A phenylalanine with arginines close by along its helix marked the binding site on UPF0291 protein C0604_09685, from the Terrabacteria group. The binder was an antibody Fv, and computation rather than experiment supplied both the structures and the verdict on whether each mutation strengthened, weakened or maintained binding.

Target sequence, possibly a single domain of the protein: MKEKERLDRINQLARKQKSEGLSEEEKKEQKILREEYLKAFRKQFRQQLDSIRIVDEKDKNKGMN

Starting design: VH: QVQLVESGGGLVQPGGSLRLSCAASGFTFSNYAMSWVRQAPGKGLEWVSAIVPGVDMTYYADSVKGRFTISRDNSKNTLYLQMNSLRAEDTAVYYCARVGFTRDEDLLFDVWGQGTLVTVSS VL: QSALTQPASVSGSPGQSITISCTGTSSNIGGYNAVSWYQQHPGKAPKLMIYGDSNRPSGVSNRFSGSKSGNTASLTISGLQAGDEADYYCSSDLGDEIRAVFGTGTKVEIK

Modelled complex:
């Protein structure tokens, strides 16, 4: 399943869940699609990790010296 | 500077509703999963909810499932927690936390707000 | 649902080392799920001290170290200082790297 198709189907299932609920088959599908999406999301986030240290405590230290 | 600021806490009666907000600044909010973590007075931290960016995917602790709704508005850099059917055991300071991951996909919470107090009392 | 167990308090003298334990189950800590540690001073927000079992974020003193073995993670604070008096919480994910569980918390006292 392509990434856009997975995203659209996840959103569709979420909307259906809020309005009428999901069948047992749809719940299984939702779980699989969410796990696949999270895996891809964490992989993309992993590539951004080195910039997660935007502010260092040393760089924020003012007036101490 | 990365900052999270919660608001919307207050006193509410059991069965009532309250909506918390968390204003984010200093980072690309739309790229991050976000979480709510609460702490009852004199007690430990309890994870409450998380939301994944760019998709309608939300997660809840069993204790709040069906009563709380996490949401976000990326145009306002704001995370929300709608709390319905409140109970005395929901009394806590509610923290907004930024979700992070290591290269090995290890979960962490690297930025926290100051918290907002919710008191559920008759 | 599986709360992580920590001692209620640990105390030490200035300059000494202390270790805080965090015990879970095979479904979290023992299941290779990474542990992170948070420091919280009274009235303040938690601060990330250790992630991925043993890594320190920038700006955290090397006096803080983390380790994990079996179902137990440990945070060691060496060279205890007055500023280390705080509550400390461990956390692990629930196997899906998005949901988390926290430990019961440990108060560190300097005597």
């Amino acid at each position: 399943m392509k990434e856009k198709e997975r995203l659209d189907r996840i959103n569709q299932l979420a909307r259906k869940q809020k309005s009428e609920g999901l069948s047992e088959e749809e719940k299984k599908e939702q779980k699989i699609l969410r796990e696949e999406y999270l895996k891809a999301f964490r992989k993309q986030f992993r590539q951004q990790l080195d910039s997660i240290r935007i502010v260092d405590e040393k760089d924020k230290n003012k007036g101490m010296n | 500077q990365v900052q999270l600021v919660e608001s919307g806490g207050g006193l509410v009666q059991p069965g009532g509703s309250l909506r918390l907000s968390c204003a984010a600044s200093g980072f690309t909010f739309s790229n991050y999963a976000m979480s709510w973590v609460r702490q009852a007075p004199g007690k430990g931290l309890e994870w409450v909810s998380a939301i994944v960016p760019g998709v309608d995917m939300t997660y809840y602790a069993d204790s709040v499932k069906g009563r709380f709704t996490i949401s976000r508005d990326n145009s306002k850099n704001t995370l929300y927690l709608q709390m319905n059917s409140l109970r005395a055991e929901d009394t806590a300071v509610y923290y907004c936390a930024r979700v992070g991951f290591t290269r090995d996909e290890d979960l962490l919470f690297d930025v926290w707000g100051q918290g907002t107090l919710v008191t559920v009392s008759s | 649902q599986s709360a992580l167990t920590q001692p209620a308090s640990v105390s030490g003298s200035p300059g000494q080392s202390i270790t805080i334990s965090c015990t879970g189950t095979s479904s979290n800590i023992g299941g290779y799920n990474a542990v992170s540690w948070y420091q919280q001073h009274p009235g303040k927000a938690p601060k990330l001290m250790i992630y991925g079992d043993s890594n320190r974020p920038s700006g955290v003193s090397n006096r803080f170290s983390g380790s994990k073995s079996g179902n137990t993670a440990s945070l060691t604070i060496s060279g205890l200082q007055a500023g280390d008096e705080a509550d400390y919480y461990c956390s692990s994910d629930l196997g899906d790297e998005i949901r988390a569980v926290f430990g019961t918390g440990t108060k560190v006292e300097i005597k």

Binder residues are marked VH or VL and numbered sequentially along each chain, not by an antibody scheme.

Trial 1 changed VH Gly100 to Ser in CDR-H3, and the design was predicted to bind better. Glycine had only grazed target Phe45, whereas serine rested against it, probably filling a small gap beside the ring. The mutation was carried forward in the running best.

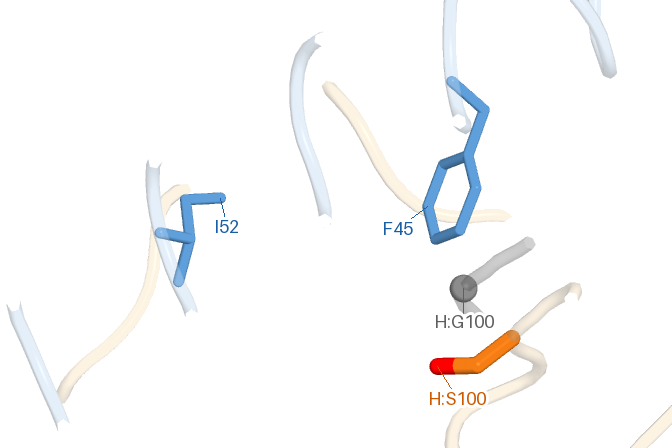
VH Gly100 to Ser beside target Phe45 and Ile52, with the old residue in gray, the new side chain in orange and target residues in blue. These views use one predicted model apiece and draw its polar contacts as dashes; some don't hold up in repeat predictions, and the text doesn't count them.

Trial 2 changed VH Phe101 to Leu in CDR-H3, with a strongly negative predicted effect. The phenylalanine had lain against target Phe41, Arg42 and Phe45, and the leucine variant could not be placed reliably. Hydrophobicity alone seemed insufficient where a flat ring could meet both aromatic neighbours and an arginine.

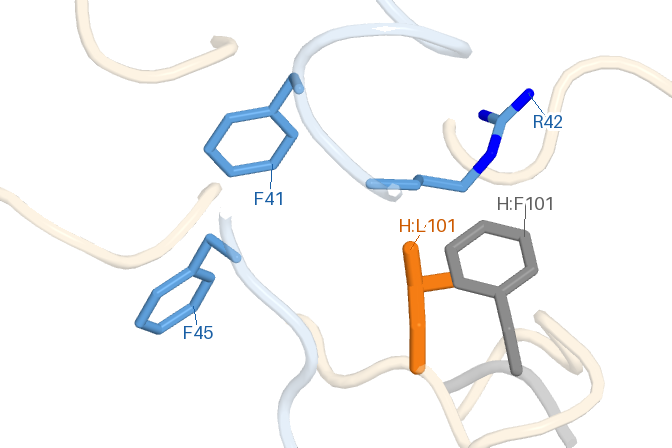
VH Phe101 to Leu, with target Phe41, Arg42 and Phe45.

In trial 3, VH Glu105 to Trp was expected to reduce affinity sharply. This CDR-H3 glutamate had formed salt bridges with target Arg42 and Arg46, and no dependable complex emerged with tryptophan. A bulky neutral ring was presumably a poor substitute for a carboxylate at this basic patch.

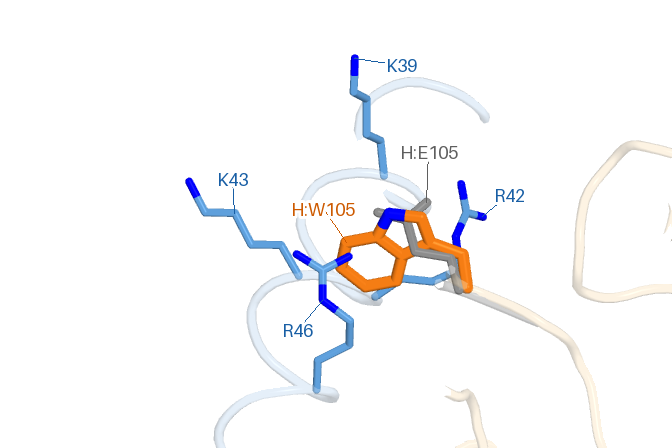
VH Glu105 to Trp, overlaid on the earlier pose, with target Lys39, Arg42, Lys43 and Arg46.

Trial 4 combined VH Tyr32 to Ser, VH Ser100 to Gly and VH Leu108 to Thr, and was predicted to bind worse. The smaller residues at VH 32, in CDR-H1, and VH 100 scarcely reached target Phe45, which their predecessors had covered. VH 108 made no lasting target contact in either form. Thinner packing around the ring was the likely cause, consistent with trial 1.

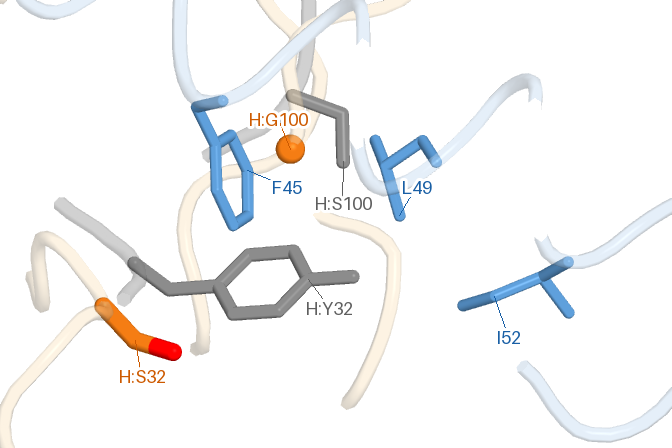
VH Tyr32 to Ser and VH Ser100 to Gly, with target Phe45, Leu49 and Ile52.

Trial 5 brought VH Ser100 to Asn together with VL Asp96 to Ser and VL Glu97 to Asp in CDR-L3, and the predicted effect was negative. Asparagine still met target Phe45, while a backbone hydrogen bond to target Arg42 passed from VL 96 to VL 97. The binder shifted, VH Met57 left target Leu38, and VH Glu105 lost its salt bridge to target Arg42. No single mutation could be blamed.

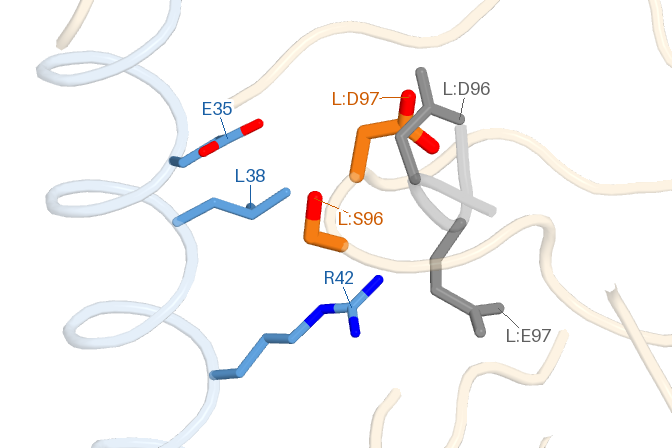
VL Asp96 to Ser and VL Glu97 to Asp, with target Glu35, Leu38 and Arg42.

With VH Gly54 to Pro in CDR-H2, trial 6 was predicted to bind far worse. Glycine had merely brushed target Leu7 and Tyr37, too little to explain why the variant found no convincing position. Proline restricts the backbone and may have ruled out a loop shape that glycine allowed.

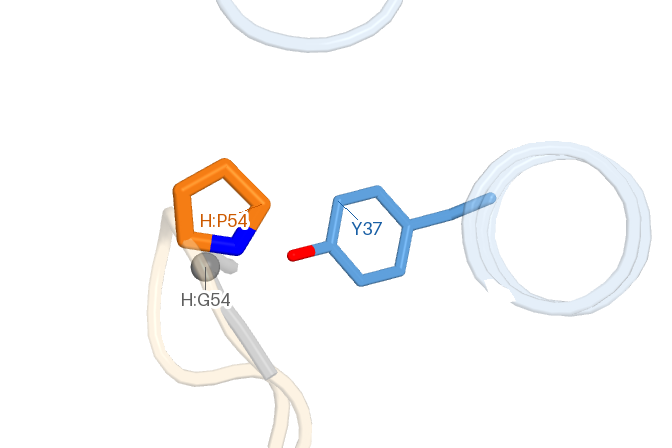
VH Gly54 to Pro, with target Tyr37.

Trial 7 made VH Tyr59 to Asp, VH Phe101 to Leu and VH Glu105 to Asp, which together were expected to reduce affinity greatly. The tyrosine had lightly touched target Arg34 and Leu38, the phenylalanine had engaged the aromatic patch, and the glutamate had paired with target Arg42 and Arg46. The new complex was too uncertain to interpret. Since the leucine alone had fared badly, little could be learned about either aspartate.

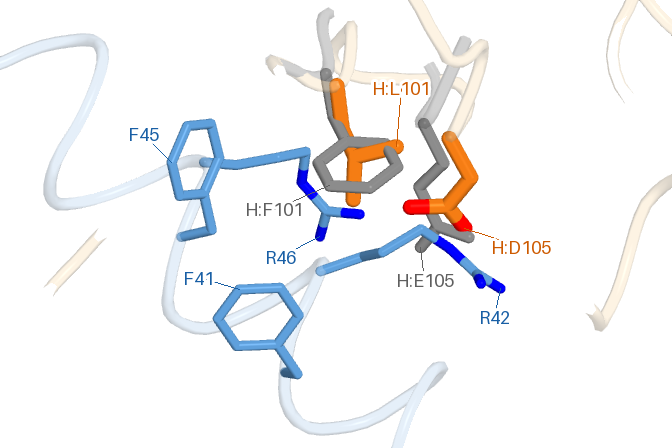
VH Phe101 to Leu and VH Glu105 to Asp, overlaid on the earlier pose, with target Phe41, Arg42, Phe45 and Arg46.

For trial 8, VH Asn31 to Ser, VH Met57 to Asp and VH Arg103 to His, the predicted effect was strongly negative. The asparagine had made only glancing contacts, the methionine had nestled among target Ile10, Arg34, Tyr37 and Leu38, and the arginine had formed a salt bridge with target Asp50. No reliable pose remained. Putting a charge in the methionine's largely nonpolar surroundings was a plausible cause, though it was not tested alone.

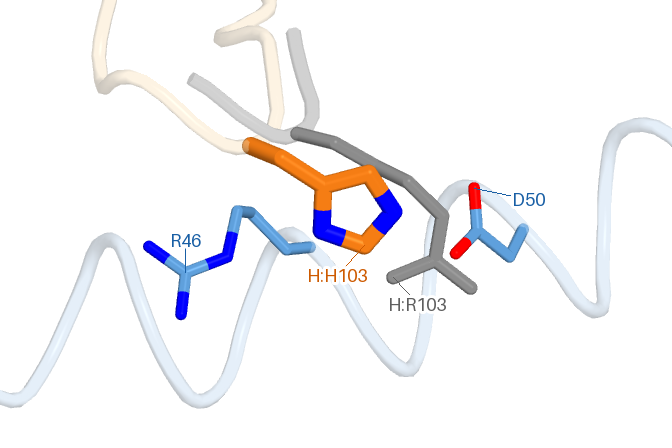
VH Arg103 to His, overlaid on the earlier pose, with target Arg46 and Asp50.

Trial 9 changed only VH Met57 to Ser in CDR-H2, and was predicted to bind far worse. The variant's placement was uncertain, but a short polar side chain probably could not span the surface from target Ile10 to Leu38 as the long, flexible methionine had.

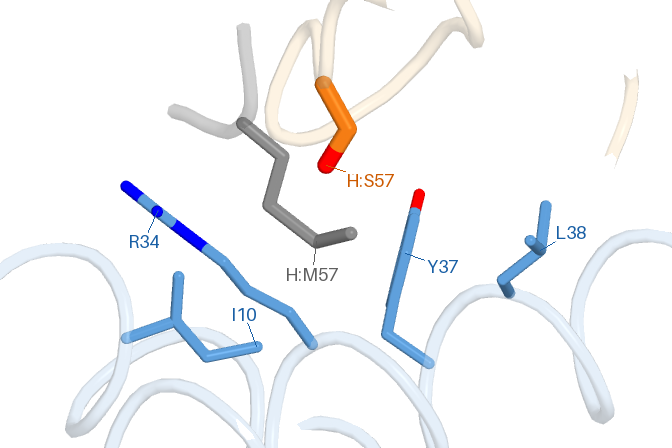
VH Met57 to Ser, with target Ile10, Arg34, Tyr37 and Leu38.

In trial 10, VH Ser100 to Arg had a large negative predicted effect. Serine had fitted against target Phe45, while arginine gave no trustworthy complex. Together with the glycine and asparagine variants, this suggested room for a small side chain but not a long, charged one.

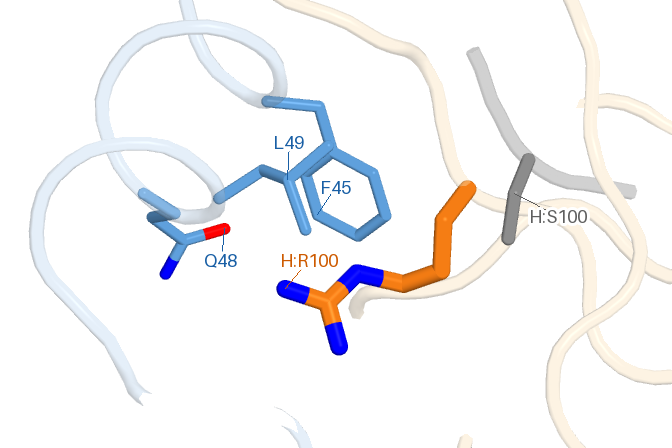
VH Ser100 to Arg, with target Phe45, Gln48 and Leu49.

Trial 11 changed VH Asn31 to Ile in CDR-H1, which was expected to enhance affinity. Asparagine had skimmed target Phe41, Phe45 and Gln48, whereas isoleucine settled onto target Phe45 and Gln48, its branched hydrocarbon probably suiting the ring better than an amide. Elsewhere, VH Phe101 gained a backbone hydrogen bond to target Arg46, although VH Arg103 came near that same positive residue and VH Val52 lost its packing with target Tyr37. This became the running best.

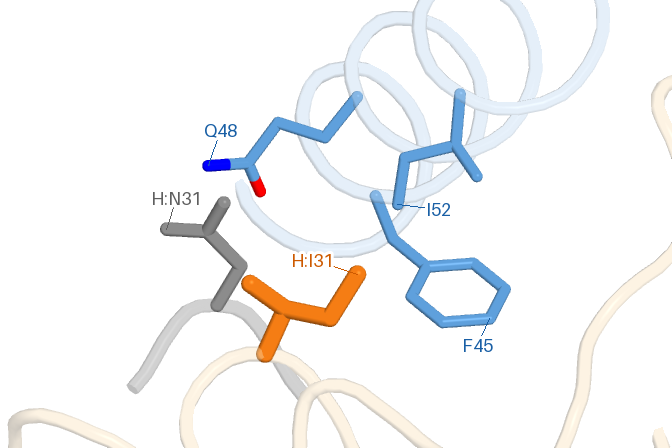
VH Asn31 to Ile, with target Phe45, Gln48 and Ile52.

Trial 12, VH Asp56 to Pro in CDR-H2, was predicted to bind much worse. Aspartate had lain against target Asn11 and Ala14, with a backbone hydrogen bond to the former and a salt bridge to target Lys18. Proline, lacking both charge and a backbone NH, kept none of this. Neighbouring VH Val55 also stopped packing against target Ile10 and Tyr37, and new contacts along the loop apparently failed to compensate.

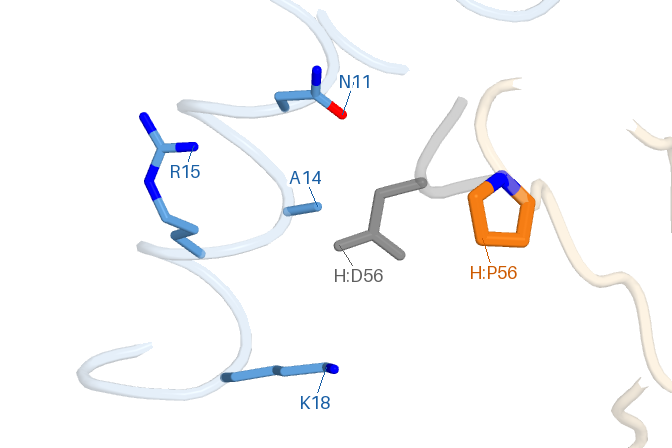
VH Asp56 to Pro, with target Asn11, Ala14, Arg15 and Lys18.

In trial 13, VH Arg103 to Tyr in CDR-H3 left predicted binding about the same. Arginine had paired with target Asp50 but sat near the like charge of target Arg46. Tyrosine touched both, hydrogen-bonded to the aspartate and reached target Asn65. Relief of repulsion and added packing may have offset the lost salt bridge. The running best kept arginine.

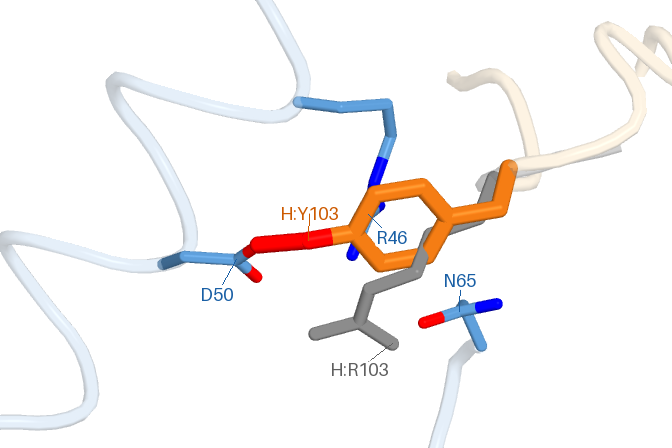
VH Arg103 to Tyr, with target Arg46, Asp50 and Asn65.

Trial 14 combined VH Ala33 to Val, VH Phe101 to Tyr and VL Ile98 to Leu, and the predicted effect was positive. Each position kept its target partners: Phe41 for VH 33, Leu38 for VL 98, and Phe41, Arg42, Phe45 and Arg46 for VH 101. VH Tyr59 now leaned on target Arg34, while VL Asp96 approached the like-charged target Glu35 and VL Glu97 lost its salt bridge to target Arg42. These mixed changes did not clearly explain the gain or single out a mutation. All three entered the running best.

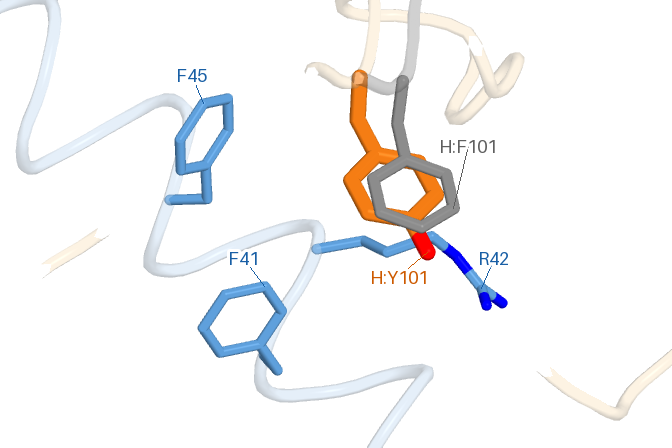
VH Phe101 to Tyr, with target Phe41, Arg42 and Phe45.

Trial 15 returned VH Ile31 to Asn and was expected to reduce affinity. Packing against target Phe45, Gln48 and Leu49 gave way to faint contacts, the binder moved, and VH Tyr101 lost its backbone hydrogen bond to target Arg46. This mirrored trial 11 and supported a nonpolar side chain here.

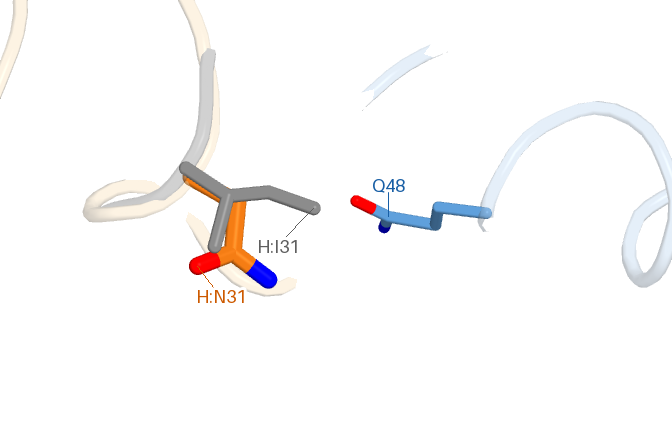
VH Ile31 to Asn near target Gln48, with the old binder overlaid on the new pose.

Trial 16 made VL Ser58 to Leu, VL Asp96 to Ile and VL Leu98 to Phe, and the design was predicted to bind far worse. VL 58, in CDR-L2, stayed out of the interface. Isoleucine removed the like-charge pairing with target Glu35, and phenylalanine still met target Leu38. However, the pose changed, costing VH Thr58 its backbone hydrogen bond to target Arg34, VH Tyr101 its packing with target Phe41, and VL Glu97 a salt bridge to target Lys31. Added bulk in CDR-L3 may have displaced the binder.

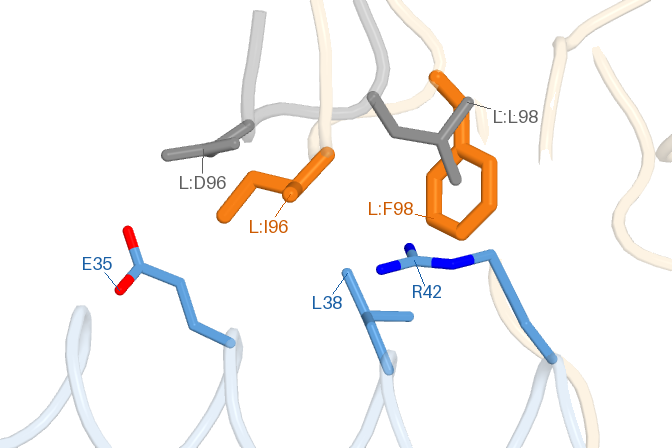
VL Asp96 to Ile and VL Leu98 to Phe near target Glu35, Leu38 and Arg42, with the old binder overlaid on the new pose.

Trial 17 combined VH Ile31 to Asn, VH Tyr101 to Phe and VL Leu98 to Val, with a strongly negative predicted effect. Asparagine hardly reached the target, phenylalanine kept its packing but lacked the backbone hydrogen bond to target Arg46, and valine stayed on target Leu38. In the shifted pose, VH Thr58 and VH Tyr59 lost their hold on target Arg34. The drop exceeded that of trial 15, suggesting that one or both of the other mutations added to the asparagine's cost.

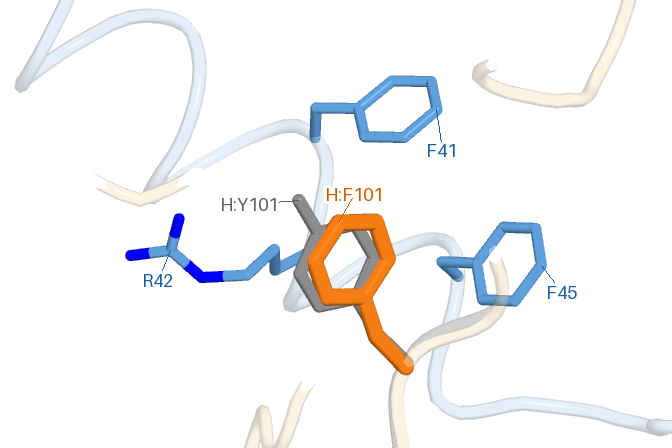
VH Tyr101 to Phe near target Phe41, Arg42 and Phe45, with the old binder overlaid on the new pose.

The overall best came from trial 14 and was predicted to bind far better than the start. It carried VH Asn31 to Ile, VH Ala33 to Val, VH Gly100 to Ser, VH Phe101 to Tyr and VL Ile98 to Leu.

Final design: VH: QVQLVESGGGLVQPGGSLRLSCAASGFTFSIYVMSWVRQAPGKGLEWVSAIVPGVDMTYYADSVKGRFTISRDNSKNTLYLQMNSLRAEDTAVYYCARVSYTRDEDLLFDVWGQGTLVTVSS VL: QSALTQPASVSGSPGQSITISCTGTSSNIGGYNAVSWYQQHPGKAPKLMIYGDSNRPSGVSNRFSGSKSGNTASLTISGLQAGDEADYYCSSDLGDELRAVFGTGTKVEIK

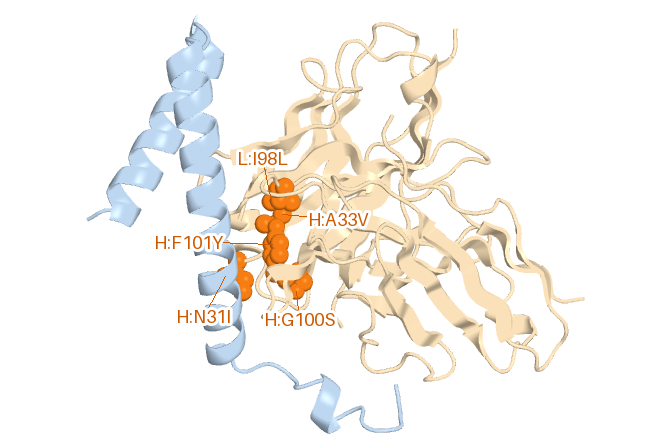
The final complex, with the target in pale blue, the binder in pale orange and side chains that differ from the start as orange spheres.

The predictions favored close packing around target Phe41 and Phe45, with an aromatic ring at VH 101, a branched nonpolar residue at VH 31 and a small serine at VH 100. VH Tyr32 and VH Val33 completed that patch and VL Leu98 covered target Leu38, though these positions were varied only in combination. In CDR-H2, the preference was for glycine at VH 54, aspartate at VH 56 facing target Lys18, and a long nonpolar side chain at VH 57. Glutamate at VH 105 suited target Arg42, while VH 103 accepted arginine or tyrosine beside target Asp50. The predictions argued against proline at VH 54 or 56, a short polar residue at VH 57, leucine at VH 101, large replacements at VH 100 or 105 and, less certainly, extra bulk in CDR-L3.